# Minibinder variants against an acyl-CoA thioesterase

The target is an acyl-CoA thioesterase from Halobacteriales.

Target sequence: MDGYRFTETIPLRLRDIDQMDHVNNAVYATFLEQARTAYFRDVVDKPLNSVGMVIADLNVEFERAITLDAGEVVVGARVPELGTSSIPMEYAIHAAGDRAATGSTTMVHVDREAGTAKSLPDEWRKTITSFESLES

Starting binder, the first baseline: NEDDAIELYSQEFEDPARNLRYRITISEYYDDDGEPVYIVEVTESPIDSDEPRVLLRFRMPASGLYSIESAVAAALAVFYRTRMNQ

Modelled complex:
């Protein structure tokens, strides 16, 4: 998948399909969630929930309907840059060889008790920078 | 273009426990090919101020056959999943 080093393959299930014989639009966001969970598991080698991360925003651009016949989706996930406390992520959802949607999220590392942002763990910054070939 | 989007639908609801107000909107604009595109947003603001922040934004082409009701339902489902798990 062009522009994405990391991909996650997700089998489609009958429960994902709405009455219009398409993947329900809300399910697209769950594909993003599965891909980012896998990204941190496989790239960072740390569970995403091992630190206090909150989703500050979520965006989806729907392009094509996905039918059950596709069998699976392939989701690319990447981090184009890092903030002091934030991890923006970009996504592309492909089905049957075609791009079906793009998306983005911004996660913010927070101190849940204080409700304030705090710096990303140093190990996370180092690992993501290396994997995505970001500038130091 | 997207700057010219016209609001077609809005609904507000409150979470007093968090002192927040949410607003869900659906807007429409026409792309360069003259085709309609729908923008669905959920914003949050403190109940006692008007400083909205966009939590969720969907951009849906009309060719996706999205009704206003189904777009609202999808946005609410994602909103609850995202907000309830943070």
């Amino acid at each position: 998948m062009d522009g994405y080093r990391f991909t996650e393959t997700i089998p489609l299930r009958l429960r994902d399909i709405d009455q219009m014989d398409h993947v329900n639009n809300a399910v697209y966001a769950t594909f993003l969630e599965q891909a980012r969970t896998a990204y941190f598991r496989d790239v960072v080698d740390k569970p995403l929930n091992s630190v206090g991360m909150v989703i500050a925003d979520l965006n989806v651009e729907f392009e094509r309907a996905i039918t059950l016949d596709a069998g699976e989706v392939v989701v690319g996930a990447r981090v184009p840059e890092l903030g002091t406390s934030s991890i923006p992520m970009e996504y592309a959802i492909h089905a049957a060889g075609d791009r079906a949607a793009t998306g983005s999220t911004t996660m913010v590392h927070v101190d849940r008790e204080a409700g304030t942002a705090k710096s990303l763990p140093d190990e996370w910054r180092k690992t993501i920078t290396s994997f995505e070939s970001l500038e130091s | 273009n997207e700057d010219d989007a016209i609001e077609l639908y809005s609904q507000e609801f409150e979470d007093p426990a968090r002192n927040l107000r949410y607003r869900i909107t659906i807007s429409e604009y026409y792309d360069d090919d003259g085709e309609p595109v729908y923008i669905v947003e959920v914003t949050e603001s403190p109940i006692d101020s008007d400083e909205p922040r966009v939590l969720l934004r969907f951009r849906m082409p009309a060719s996706g056959l999205y009704s206003i009701e189904s777009a609202v339902a999808a946005a609410l489902a994602v909103f609850y999943r995202t907000r309830m798990n943070q």

Every structure and every effect on binding here is a computed prediction, not a measurement.

1. What do the binder mutations L56K/R59Y do? Result: Predicted affinity decreases sharply. In the baseline, binder L56 rests against target L58, while R59, on the same strand, makes backbone hydrogen bonds with target V60 and F62 and touches E61. The variant has no reliable docked position, so its contacts are unknown.

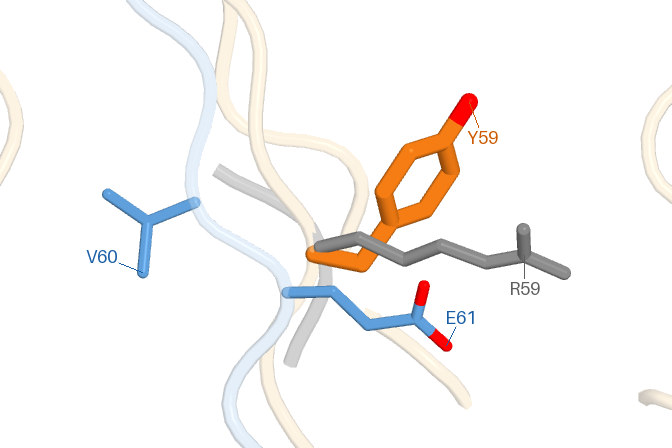
R59Y overlaid on the baseline pose, with the old side chain gray, the new one orange, and target V60 and E61 blue. These views use one predicted model apiece and draw its polar contacts as dashes; a bond that most other predictions lack is treated as absent in the text.

2. How does R57W/A74V fare? Result: This variant is expected to be a much weaker binder. Binder R57 pairs its backbone with target L58 and V60, and A74, on the binder's helix, lies against target N25 and A26. Added bulk may crowd either site, but the modelled complex is too uncertain to tell.

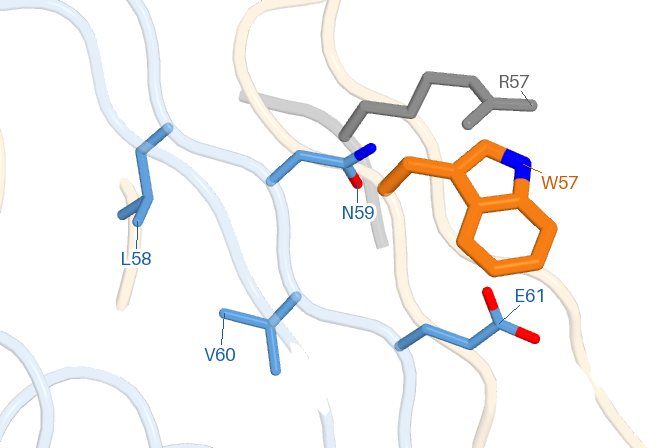
R57W beside target L58, N59, V60 and E61.

3. What about F58Q/A74N? Result: It underperforms badly in silico, with no dependable placement. Binder F58 normally covers target V60 and F62, a hydrophobic patch that polar glutamine probably suits poorly. That effect cannot be separated from the helix mutation near target A26.

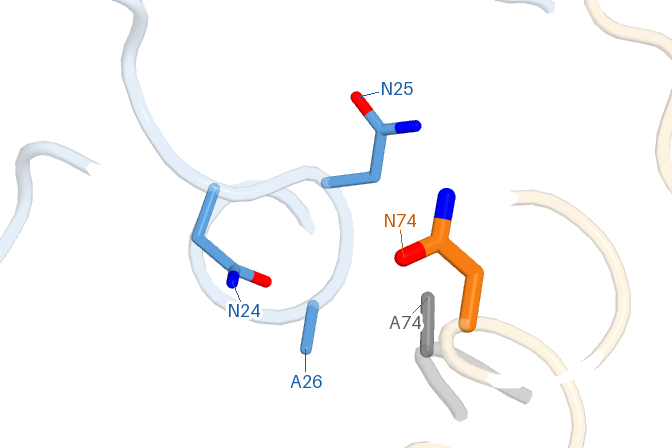
A74N overlaid on the baseline pose, near target N24, N25 and A26.

4. What follows from M60R/Q86E? Result: The pair is predicted to diminish binding greatly. Binder M60 contacts target F62, while the binder's terminal Q86 touches target V54 and hydrogen-bonds to the I55 backbone. New charges beside these nonpolar residues may be costly, though no trustworthy structure confirms it.

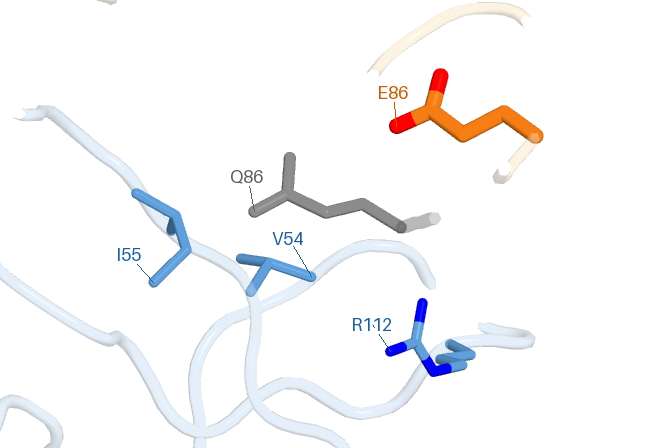
Q86E on the baseline pose, with target V54, I55 and R112.

5. How does R59K/T82H compare? Result: It is predicted to bind far more weakly, and its position is unresolved. Lysine preserves the positive charge beside target E61, whereas histidine puts a ring where the binder's small helix residue T82 meets target I55. Crowding there is plausible but unproven.

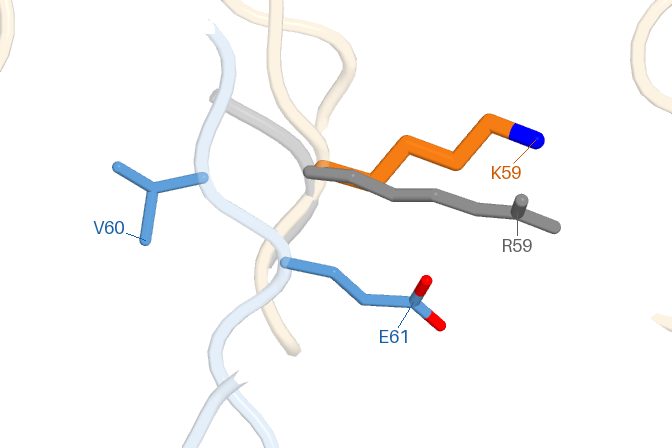
R59K on the baseline pose, with target V60 and E61.

6. What happens with V54N/Q86Y? Result: Predicted affinity falls steeply, leaving no credible pose. Binder V54 only grazes target A56 and D57, but valine favors strand structure more than asparagine does. Tyrosine might also disturb the fit of the binder's tail against target V54 and I55.

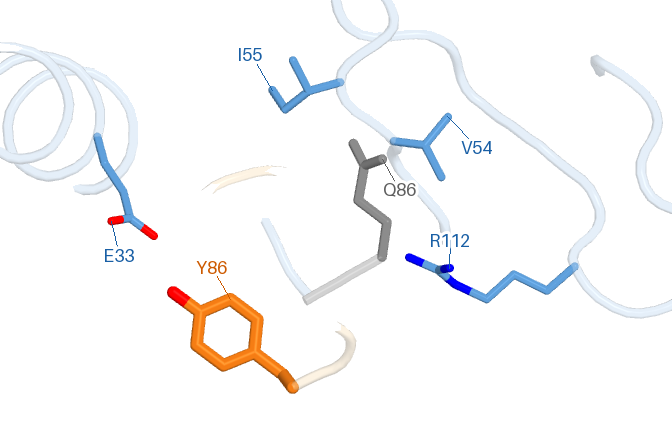
Q86Y on the baseline pose, with target E33, V54, I55 and R112.

7. Does F58W/R59H change anything? Result: The variant is expected to be a far weaker binder. Both mutations lie in the stretch of strand facing target V60, E61 and F62. Tryptophan may be too large, or histidine may give up a useful charge; the docking is too doubtful to decide.

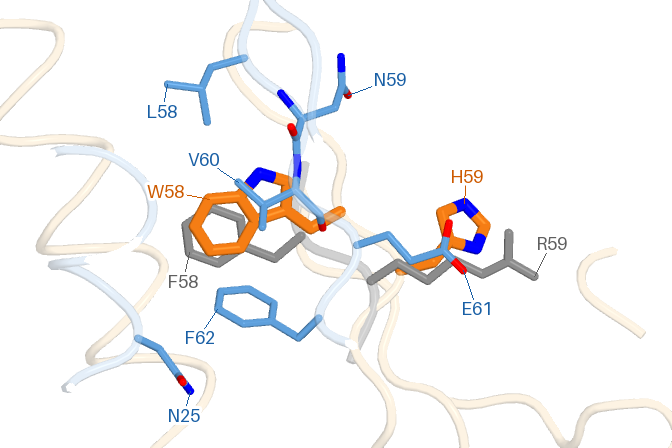
F58W/R59H on the baseline pose, with target N25 and L58 through F62.

8. Where does R53F/R57A lead? Result: It strongly underperforms in silico and cannot be placed reliably. Binder R53 hydrogen-bonds to the backbone of target A56, which a phenylalanine side chain cannot do. Alanine could keep the backbone pairing of binder R57, but may make the strand less stable.

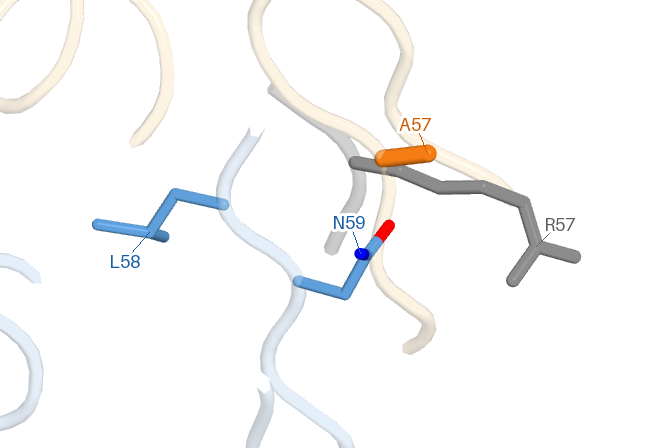
R57A on the baseline pose, with target L58 and N59.

9. And R53Q/P61D? Result: Predicted affinity decreases greatly, so the starting design remains the baseline. Glutamine shortens the side chain that reaches target A56, and aspartate puts a charge where binder P61 leans on target F62. Without a dependable structure, either could be responsible.

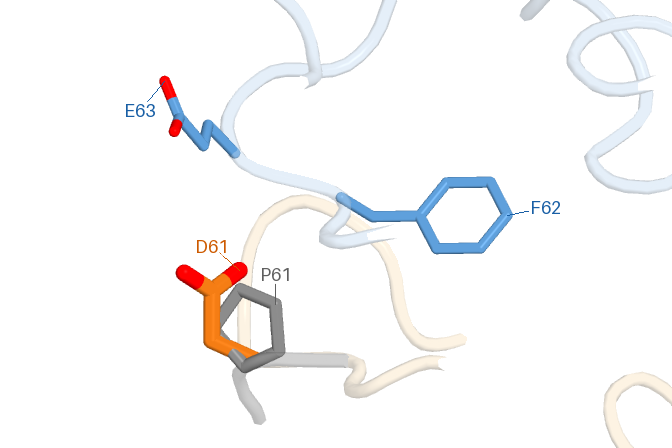
P61D on the baseline pose, with target F62 and E63.

10. What does R59K/A74D do? Result: It is predicted to bind much more tightly and becomes the baseline. Binder K59 keeps the backbone pairing and the contact with target E61. Where A74 simply touched target N25 and A26, D74 stays against A26 and hydrogen-bonds to target N24. A carboxylate suits that amide, making A74D the likelier contributor, although it is not tested alone.

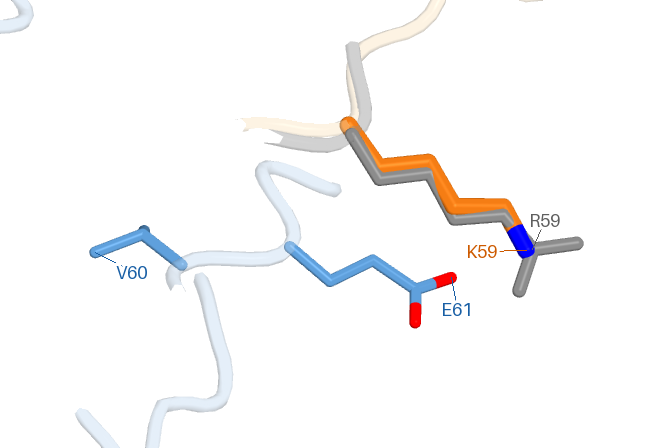
R59K beside target V60 and E61.

11. How does K59R/G64M fare on this baseline? Result: Predicted affinity increases, and both mutations carry forward. The restored binder R59 now forms a salt bridge with target E61. In the binder's loop, M64 retains glycine's backbone hydrogen bond to target N25 and adds packing against target F62, R64 and A65. Binder F58 loses a contact with target L58, but the charge pair and flexible methionine together appear to outweigh that.

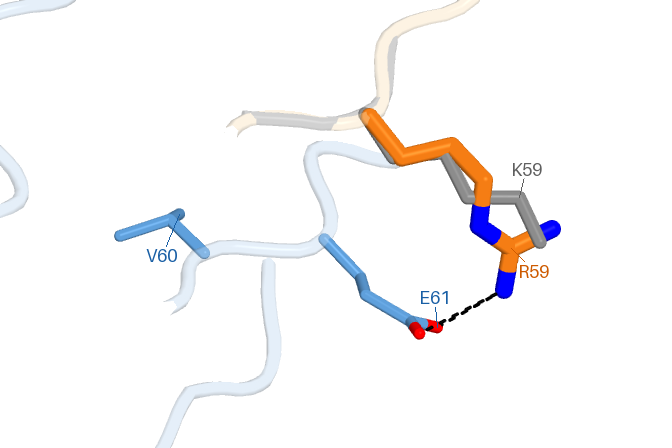
K59R beside target V60 and E61.

12. What comes of M64W/Y66K? Result: The variant is predicted to bind more weakly. Binder W64 reaches target Y28 but lacks the hydrogen bond to N25. Binder Y66, which by now touches target M20 and hydrogen-bonds to H22, gives way to a lysine salt-bridged to target D18. Binder F58 regains target L58, while binder P61 leaves target F62, suggesting that the loop sits less snugly.

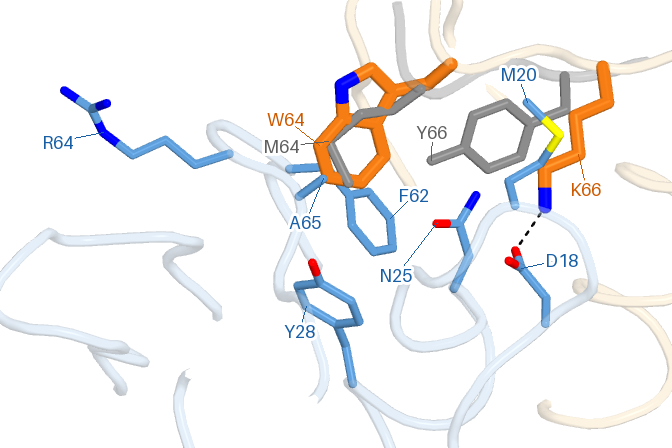
M64W/Y66K among target D18, M20, N25, Y28, F62, R64 and A65.

13. What is the effect of L55M/D74Y? Result: It underperforms the baseline in silico. Binder M55 preserves the backbone pairing with target L58, which binder F58 also touches again. Y74 lies against target N25 and A26 without bonding to N24. A small polar residue may fit here better than a ring, though methionine could share the blame.

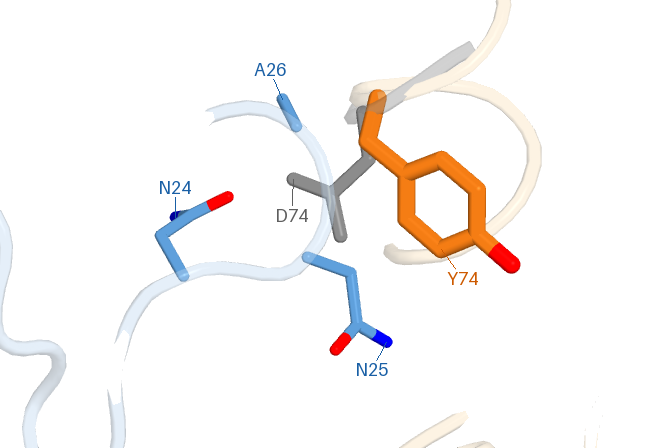
D74Y beside target N24, N25 and A26.

14. How about R53L/R81H? Result: Predicted affinity is about the same, and the baseline stays. Leucine drops the hydrogen bond to target A56. On the binder's helix, the salt bridge from R81 to target E33 gives way to packing and a hydrogen bond from H81, and binder N85 also bonds to E33. These gains may offset the losses.

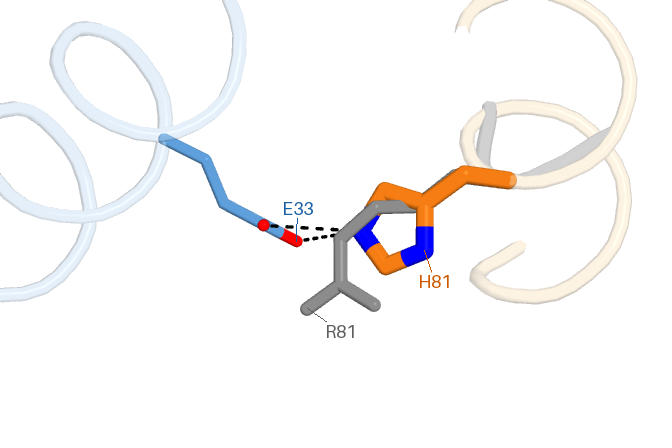
R81H beside target E33.

15. What does F58Q/M64W bring? Result: The pair is predicted to diminish binding severely, with no convincing pose. Both original side chains contact target F62. F58Q also appears in variant 3, with a similar outcome, which suggests that the phenylalanine matters without isolating its effect.

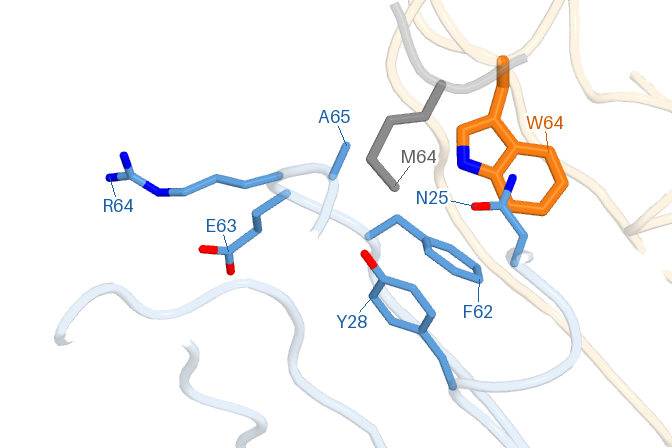
M64W on the baseline pose, with target N25, Y28 and F62 through A65.

16. How does Y66K/D74N compare? Result: It roughly matches the baseline in silico and is not kept. Binder K66 trades packing against target M20 for a salt bridge with D18, still hydrogen-bonding to H22. Binder N74 touches target A26 but loses the N24 bond, and binder F58 regains target L58. The N24 bond thus seems either dispensable or compensated.

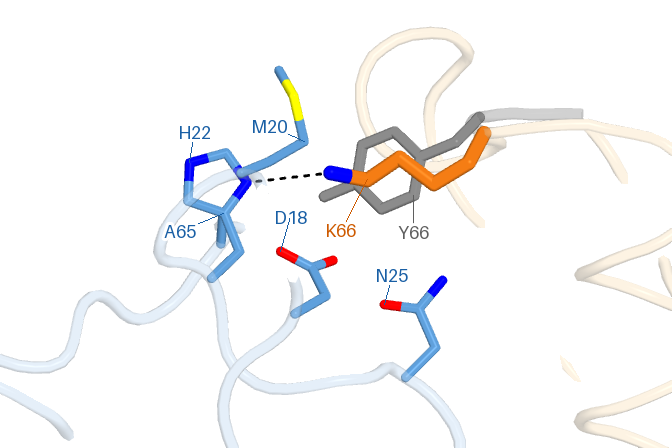
Y66K among target D18, M20, H22, N25 and A65.

17. What happens with R59K/M64W? Result: This variant is expected to be a weaker binder. K59 keeps its backbone pairing but loses the salt bridge to target E61. As in variant 12, W64 gains target Y28 and loses the N25 hydrogen bond, binder P61 leaves target F62, and binder F58 regains target L58. The repetition suggests that tryptophan displaces the loop.

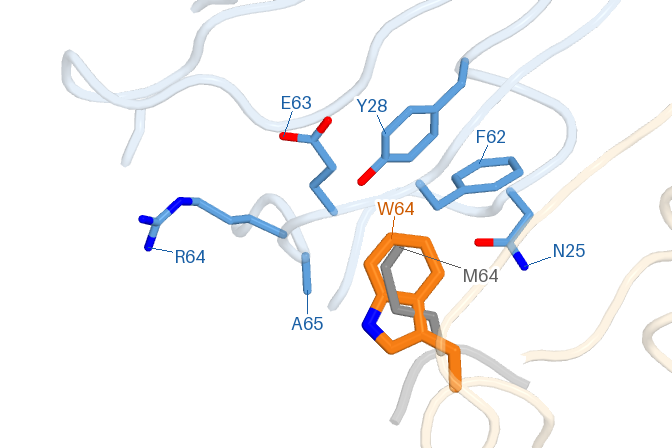
M64W among target N25, Y28 and F62 through A65.

The best design is variant 11, which differs from the start by G64M/A74D. It is predicted to bind far more tightly than the start, with a confidently modelled interface.

Final sequence: NEDDAIELYSQEFEDPARNLRYRITISEYYDDDGEPVYIVEVTESPIDSDEPRVLLRFRMPASMLYSIESAVADALAVFYRTRMNQ

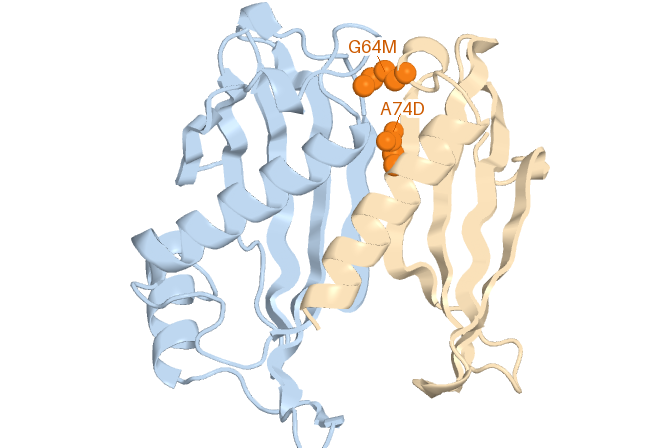
The final complex, with the target pale blue, the binder pale orange, and the side chains changed by G64M/A74D as orange spheres.

For this target, the predictions favor a binder strand whose L55, R57 and R59 pair through their backbones with target L58, V60 and F62. Nonpolar binder residues L56, F58, M60 and P61 cover that same stretch, and arginine at 59 can pair with target E61. In the binder's loop, flexible methionine appears to suit position 64, while position 66 can offer a hydrogen bond to target H22. Along the helix, the favored pattern is a small polar residue at 74 near target N24, compact V78 and T82 against nonpolar surface, and a polar partner for target E33 at 81, followed by terminal Q86 against target I55.

Because the mutations come in pairs, what to avoid is an inference. The predictions argue against bulky rings at binder positions 64, 74 and 82, against polar or charged replacements at 56, 58, 60 and 61, and against glutamate or tyrosine at 86.